# Fitting a minibinder to a DUF3515 family protein

The surface in play is a short helix flanked by two loops on a DUF3515 family protein from an Actinomycetes bacterium. An 82-residue minibinder covers this patch, mainly with its second and third helices and the loop between them. Every structure and binding effect described here is predicted by computer, not measured at the bench.

Target sequence: MKFLKLSFLVLPLLLSGCSATVHLQPAEEANSGTCAKLQVRLPDTLDGLGLRTTDAQSTAAWGEPAAVLYRCGLPEVKLSTLKCVTSEGVDWLVDDSAAPSYRFITFGRNPASEVIIDSNKAVGVNVLDQLASTFKLQPATANCG

Starting binder: KILLNMTKEEIIELAKEVIEIFGKKLEEKKKELSEEEIEIYERRFNQYVNQLENSLEVDFSDEDLAEILEYFIKQFARLLFQ

Computed backbone of the complex, before any changes:
């Protein structure tokens, strides 16, 4: 009885430390070599949130529950009516239509990358600032404005 | 790390060997898998191979290619040894 009760207590605690895989859909050009280069340069931590396992090519997620989602391989955008912001030298298109979930798409980089940020769980400017060194590895082909 | 001192030609040759070795491991792994699992494992393996091959065609530095190859070796190992 004592050993069985202790075993049941220890077992749930060990299992609670596991993170489920984040299910995502790959972007159109997720199989590009450029997306592989970006993937290897993604930070292990964003805004204090840890990197998680995903099940789609050229994707990433941080936090539990997931607060930041990343996909590489979207069609390049060099012209848009969306608001543009610059973070540490990287230009982003901002789609705030699903706030407090914000969608950011790199401007003038081929292929484009998408970052979706839940503003209740992460500070958007911190996330984009910390990702900037990764996206600077792609040459800018256009600037906002 | 060990791959960081390789030339592009050496990295390309190693990548071909890596694909062949893990391809054989995939065929061995499939003997343990259901039909549904086989489809998942083959898709993931083929995605990794395709992206690695596409990376070899880009004019990356030797350092970048080495890091990319190391990344795919890790992904193949995670797929086939877990």
């Amino acid at each position: 009885m004592k050993f069985l009760k202790l075993s049941f207590l220890v077992l749930p605690l060990l299992l609670s430390g596991c993170s489920a895989t984040v299910h995502l859909q790959p972007a159109e050009e997720a199989n590009s070599g450029t997306c592989a280069k970006l993937q290897v340069r993604l930070p292990d931590t964003l805004d204090g949130l840890g990197l998680r396992t995903t099940d789609a090519q050229s994707t990433a997620a941080w936090g539990e529950p997931a607060a930041v989602l990343y996909r590489c391989g979207l069609p390049e955008v060099k012209l848009s009516t969306l608001k543009c912001v610059t973070s540490e030298g990287v230009d982003w298109l901002v789609d705030d239509s699903a706030a407090p979930s914000y969608r950011f798409i790199t401007f003038g980089r081929n292929p484009a990358s998408e970052v979706i940020i839940d503003s209740n769980k992460a500070v958007g400017v911190n996330v984009l600032d910390q990702l900037a060194s990764t996206f600077k590895l792609q040459p800018a082909t256009a600037n906002c404005g | 790390k060990i791959l960081l001192n390789m030339t592009k030609e050496e990295i390309i040759e190693l990548a071909k060997e890596v694909i062949e070795i893990f391809g054989k491991k995939l065929e061995e792994k499939k003997k343990e898998l259901s039909e549904e699992e086989i489809e998942i494992y083959e898709r993931r393996f083929n995605q990794y191979v395709n992206q690695l091959e596409n990376s070899l065609e880009v004019d990356f530095s030797d350092e970048d290619l080495a890091e990319i190859l190391e990344y795919f070796i890790k992904q193949f190992a995670r797929l086939l040894f877990q």

The target's helix runs from G33 to R41, with A30, N31 and S32 leading into it, while the other loop contributes T53 and D55 to S58. Mutations always refer to the binder. Each mutant is built on the running best, initially the starting design, and compared with it.

## 1. What does F60Y/I68H do to the interface?

Result: F60Y/I68H ranks far worse, and the model cannot place it reliably on the target. In the starting design, the binder's loop residue F60 rests against target G33 and K37, while I68 on helix 3 lies against A36 and K37. Both mutations add polar atoms to this hydrophobic contact. Burying them may be costly, though either could be responsible.

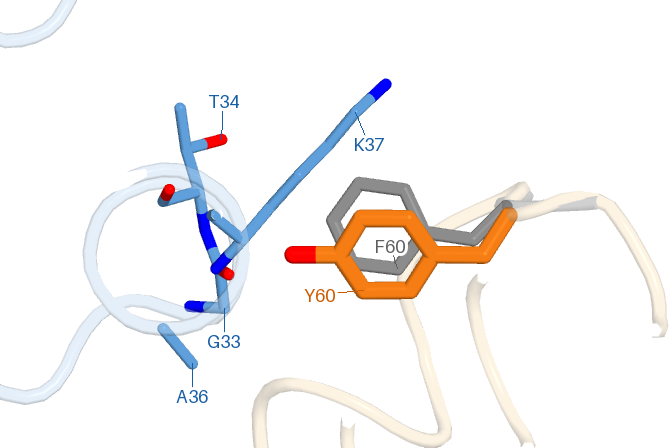
F60Y overlaid on the earlier pose near target G33, A36 and K37, with the old side chain gray, the new one orange and the target's residues blue. Each close-up shows one of several predicted models, with close polar atoms joined by dashes; the text counts only contacts that most of the models share.

## 2. How does S55E/Y71R/F72Y fare?

Result: S55E/Y71R/F72Y is expected to be a much weaker binder, with no dependable pose. The binder's Y71 normally covers target Q39 and V40, and F72 meets A36. Arginine replaces a ring with a positive charge near the target's own R41, while glutamate brings bulk and charge to position 55, which only grazes G33 and A36. Any of the three mutations might spoil the fit.

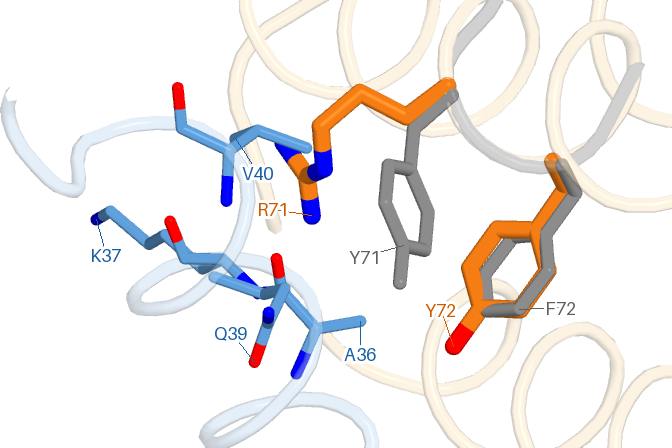
Y71R and F72Y overlaid on the earlier pose, beside target A36, Q39 and V40.

## 3. What comes of F60E/E67L/I68R?

Result: F60E/E67L/I68R is predicted to be very harmful, and its position on the target is uncertain. Two hydrophobic binder residues become charged, and E67 gives up the acid that forms a salt bridge with target R41. An arginine at 68 would also sit near the like charge of target K37, a plausible further penalty.

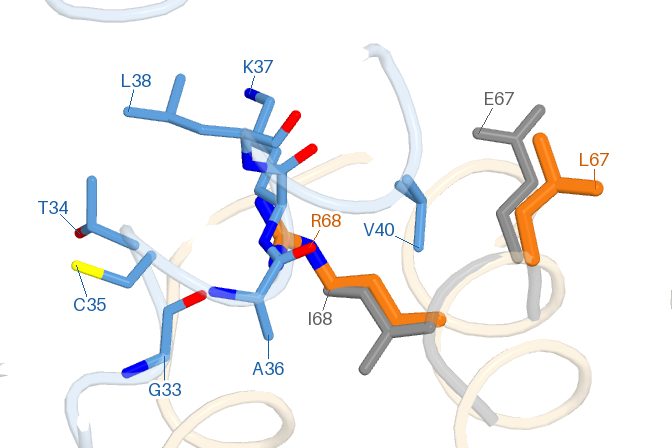
I68R and E67L overlaid on the earlier pose, near target A36, K37 and V40.

## 4. Does A15S/R78Q make a difference?

Result: A15S/R78Q ranks better and becomes the running best. Position 15, on helix 1, has no lasting contact with the target as either residue. R78 on helix 3 only brushes target T53, and glutamine loses even that. The contacts do not explain the gain.

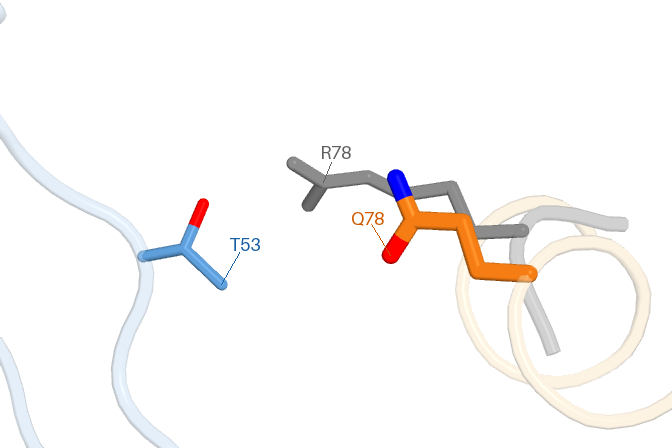
R78Q and the nearby target residue T53.

## 5. What happens with F60L/Y71H?

Result: F60L/Y71H ranks far below the running best. L60 still reaches target K37 but no longer G33, and H71 keeps V40 but lets go of Q39. The binder's V58 picks up G33, while D64 loses its packing and salt bridge with K37. Smaller side chains seem to cover the target helix less well, although their separate effects are unknown.

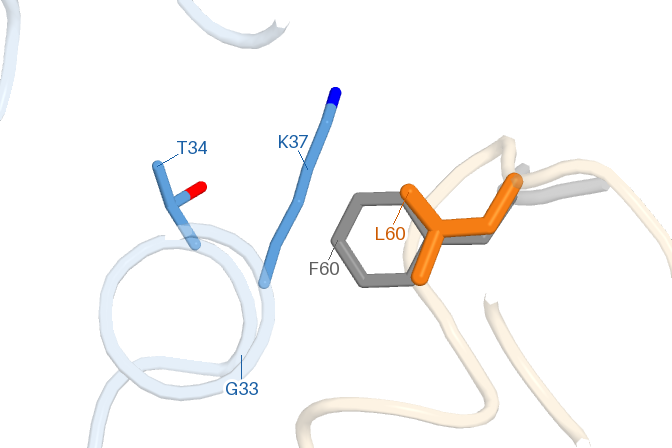
F60L beside target G33, T34 and K37.

## 6. How does the binder take S55A/V58I?

Result: S55A/V58I is expected to be a stronger binder, and both mutations are carried forward. Alanine at 55, on helix 2, settles against target G33, which serine only skimmed. Isoleucine at 58 reaches the same glycine from the loop, where valine had no consistent contact. Glycine has no side chain and leaves its backbone exposed, so close nonpolar cover probably suits it. Alanine also tends to stabilize helices.

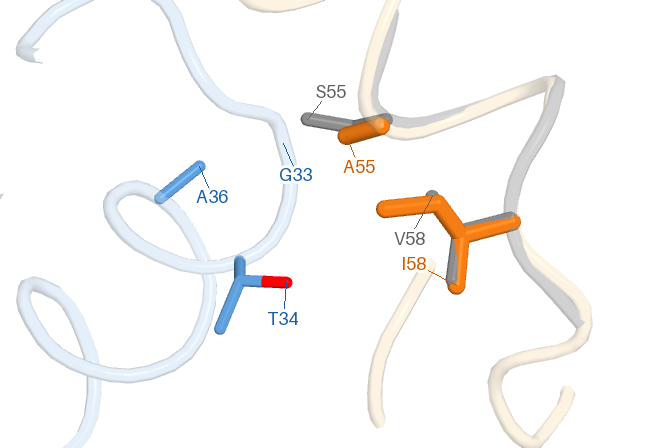
S55A and V58I near target G33 and A36, with the old binder overlaid on the new pose.

## 7. What is the effect of Q51I/F60D?

Result: Q51I/F60D is predicted to be severely harmful, and no trustworthy pose emerges. The binder's Q51, on helix 2, links both target loops: it hydrogen bonds to the backbone of A30 and S32, and to Q57 and S58. Isoleucine's side chain can make none of these bonds. That is a likely cause, but the ring at 60 disappears at the same time.

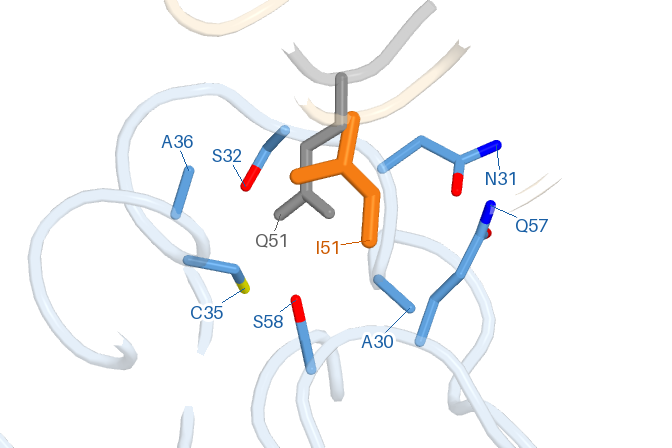
Q51I among target A30, S32, Q57 and S58.

## 8. Where does Y48H/N50A/A66S leave the design?

Result: Y48H/N50A/A66S ranks better and takes over as the running best. H48 on helix 2 hydrogen bonds to target Q57, which tyrosine did not engage. The binder's R44 also gains a hydrogen bond to Q57 and packing against A56, while Q47 loses its backbone hydrogen bond to Q57 and Q51 its packing there.

A50 gives up asparagine's hydrogen bond to target N31, so that bond appears dispensable, and position 66 stays clear of the target. The rearranged bonding around Q57 may explain the gain, but no single mutation can be credited.

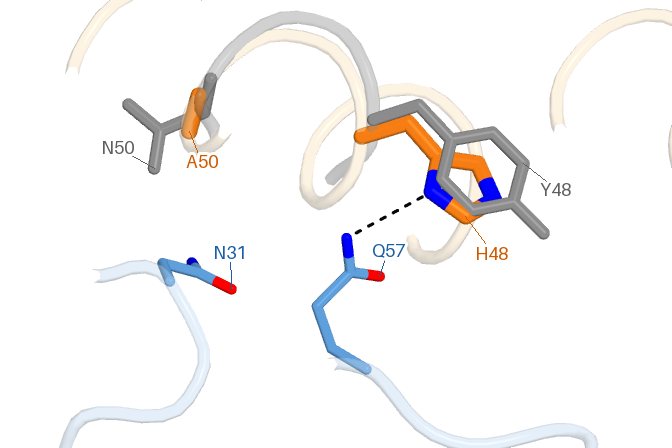
N50A and Y48H with target N31 and Q57.

## 9. How does R44V/I58Y compare?

Result: R44V/I58Y is expected to bind much more weakly. R44 on helix 2 lies along target D55 and A56, hydrogen bonding to the D55 backbone and to Q57. Short, nonpolar valine keeps none of this. H48 also loses its bond to Q57, although Q47 regains one. Y58 still meets G33, which points toward position 44 as the problem without clearing the bulky tyrosine.

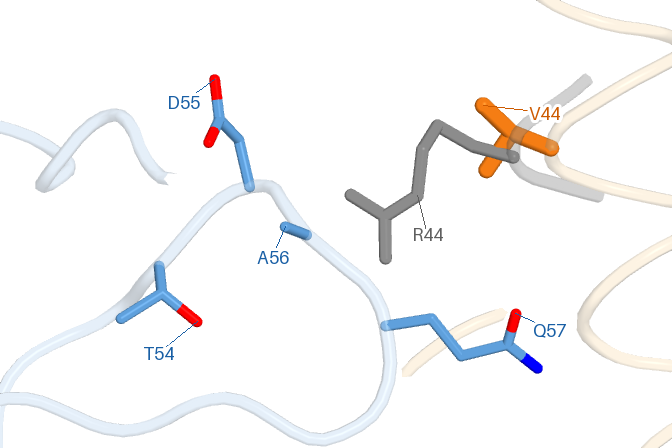
R44V beside target D55, A56 and Q57.

## 10. What follows from N54V/E63V/I73L?

Result: N54V/E63V/I73L ranks far worse. N54 on helix 2 hydrogen bonds to the backbone of target N31, whereas valine only brushes that loop. V63 gains contact with target K37, but the neighboring D64 loses both its packing and its salt bridge there. Position 73 remains off the interface. Exchanging polar interactions for a hydrophobic touch looks like a poor trade here.

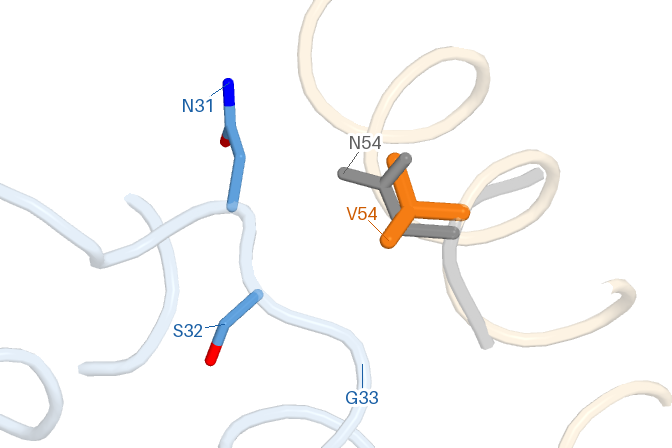
N54V next to target N31, S32 and G33.

## 11. What does A50S/F60L change?

Result: A50S/F60L is predicted to be strongly harmful. Serine restores a hydrogen bond from position 50 to target N31, but L60 again falls short of G33. Elsewhere, R44 loses its contact with A56 and its bond to Q57, and D64 stops packing against K37. F60L has now fared badly alongside two different mutations, which suggests that the broad ring matters.

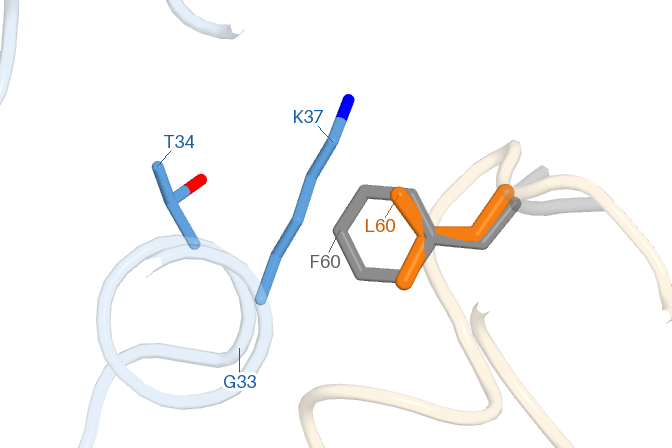
F60L with target G33, T34 and K37.

## 12. Does I2P/E67Q/F81L shift the ranking?

Result: I2P/E67Q/F81L is predicted to be harmless but no improvement, so the running best stands. Positions 2 and 81, near the binder's ends, do not hold the target. E67 by now makes only glancing contact with target V40 and R41, and glutamine lies against V40 and hydrogen bonds to R41. A negative charge at 67 seems optional in this design.

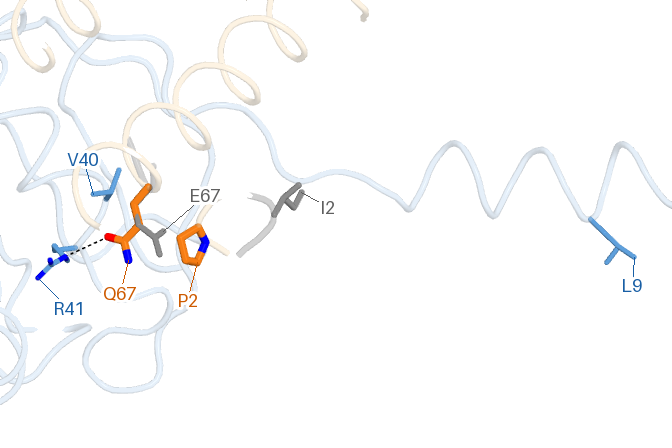
E67Q and I2P, with target L9, V40 and R41.

## 13. What becomes of A50L/Q51N/A55P?

Result: A50L/Q51N/A55P ranks far worse, and the model finds no convincing placement. Asparagine keeps the amide of Q51 but is one carbon shorter, perhaps too short to join the two target loops. Proline at 55 could distort helix 2 beside target G33, and leucine adds bulk near N31. These effects cannot be separated.

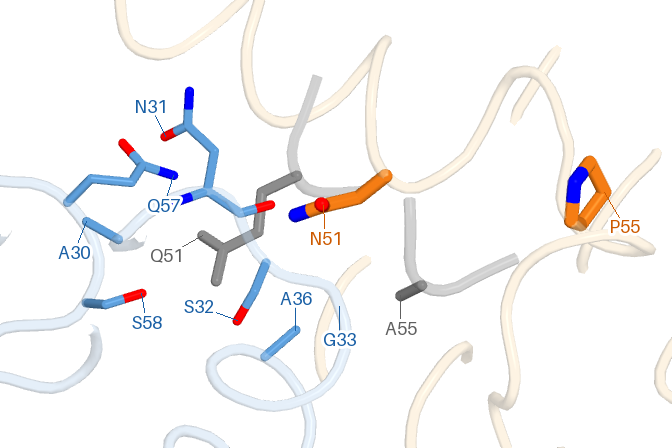
Q51N and A55P overlaid on the earlier pose, near target A30, S32, G33, Q57 and S58.

## 14. How does Q51H/E67I turn out?

Result: Q51H/E67I is expected to be a far weaker binder. Histidine keeps much of glutamine's bonding and adds a hydrogen bond to the backbone of target A36, but it loses S58. I67 leans against target V40, D64 loses its packing with K37, and the binder's F22 newly meets target L6. The contacts account only partly for so large a drop; a rigid ring at 51 may fit less comfortably than a flexible amide.

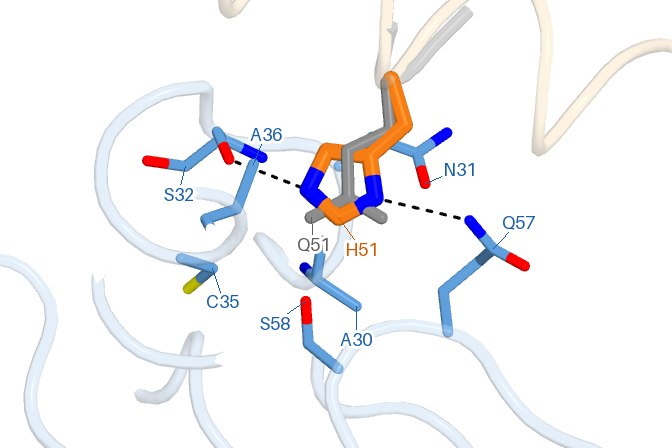
Q51H among target A30, S32, A36, Q57 and S58.

## 15. What does I2Y/N54Q/I58M bring?

Result: I2Y/N54Q/I58M ranks about level with the running best and is not kept. Q54 trades the hydrogen bond to the backbone of target N31 for one to the backbone of G33, and it nestles against S32 and G33. M58 covers G33 as isoleucine does, and Y2 stays away from the target. Set beside the valine in mutant 10, this suggests that position 54 needs a backbone-bonding group more than one exact partner.

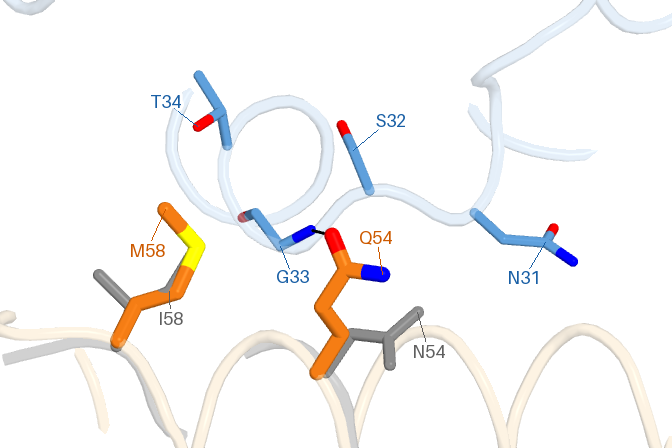
N54Q and I58M near target N31, S32 and G33.

## 16. What is the outcome for I2V/Q47D/A55N?

Result: I2V/Q47D/A55N is predicted to be very harmful, and the binder adopts a different pose. D47 on helix 2 loses glutamine's contact with target Q57, and N55 no longer meets G33 or A36. V2 now grazes N31 and Q57. Position 2 has accepted proline and tyrosine, so the likelier causes are a new acid near the loop carrying target D55, or extra bulk at binder position 55.

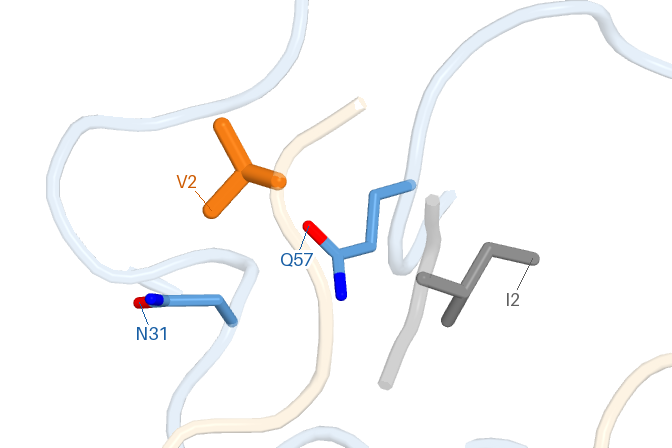
I2V near target N31 and Q57, with the old binder overlaid on the new pose.

## 17. How does F60D/F72T/K74I rank?

Result: F60D/F72T/K74I ranks worse. D60 forms a salt bridge with target K37 but leaves G33, and T72 no longer reaches A36. Position 74 is off the interface throughout. The new charge pair, together with some added packing by helix 2 against N31 and Q57, apparently cannot make up for two lost rings. Since this mutant retains a pose with D60, it also strengthens the suspicion about Q51I in mutant 7.

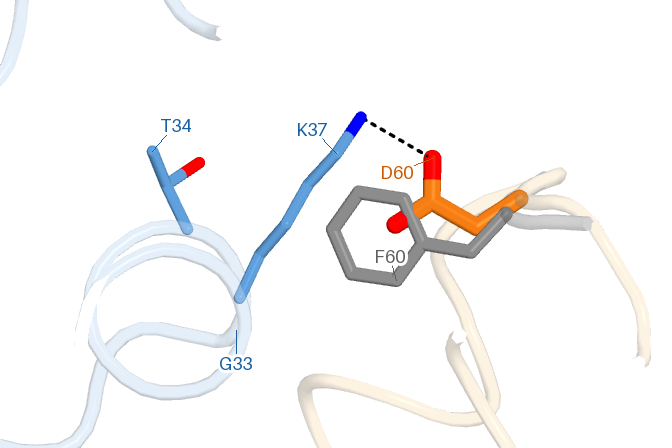
F60D beside target G33, T34 and K37.

## 18. What does I2L/I58P/I68L do?

Result: I2L/I58P/I68L is expected to bind far more weakly, and its pose is unresolved. Position 2 has no contact to lose, but I68 fits against target A36, K37 and V40, and leucine branches differently. Proline at 58 could reshape the loop that presents F60. Either may be to blame, so keeping side chains nonpolar is not enough.

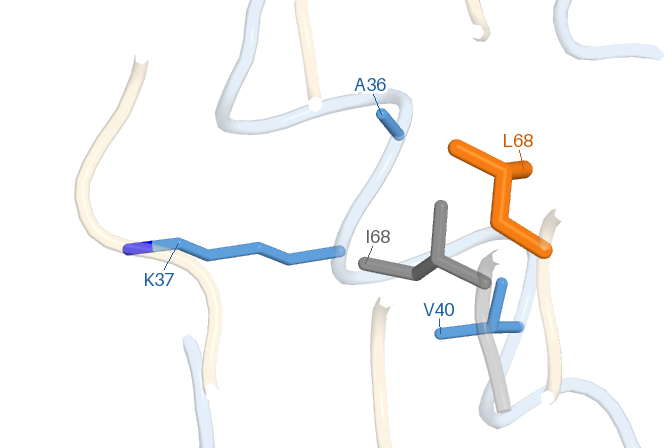
I68L against target A36, K37 and V40.

## 19. Does I21K/A77L matter?

Result: I21K/A77L leaves the ranking essentially unchanged, and the running best stays. Neither position 21 on helix 1 nor position 77 on helix 3 holds the target before or after mutation, which fits the neutral outcome.

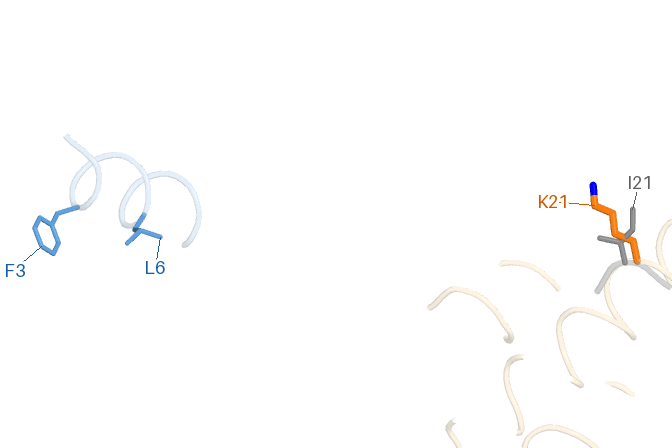
I21K with target F3 and L6.

## What this target wants

The best design overall is mutant 8, which carries A15S/Y48H/N50A/S55A/V58I/A66S/R78Q. It ranks far better than the start, and its interface is predicted with confidence.

Final binder: KILLNMTKEEIIELSKEVIEIFGKKLEEKKKELSEEEIEIYERRFNQHVAQLENALEIDFSDEDLSEILEYFIKQFAQLLFQ

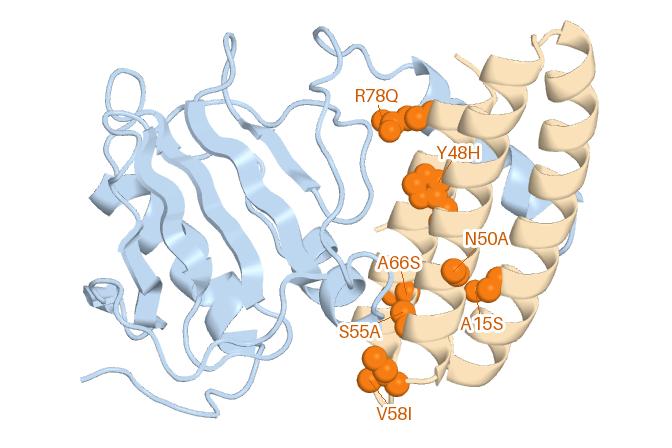
The final complex, with the target pale blue, the binder pale orange and the side chains that differ from the start as orange spheres.

Against the target's loops, the predictions favor polar side chains with the right reach. The binder's Q51 bridges both loops, R44 lies along target D55 to Q57, Q47 and H48 meet Q57, and an amide at 54 bonds to the target's backbone.

Against the target's helix, they favor close hydrophobic cover: a small residue at binder position 55, isoleucine or methionine at 58 and phenylalanine at 60 around G33, then I68, Y71 and F72 over A36 to V40. The binder's D64 complements this patch with salt bridges to target K37 and R41.

Because mutations came in groups, these preferences are inferences. The predictions argue against replacing Q51 or R44, shrinking the aromatic rings, adding charge to the hydrophobic patch, and placing proline at 55 or 58. An extra hydrogen bond or salt bridge is not expected to repay the loss of those central contacts.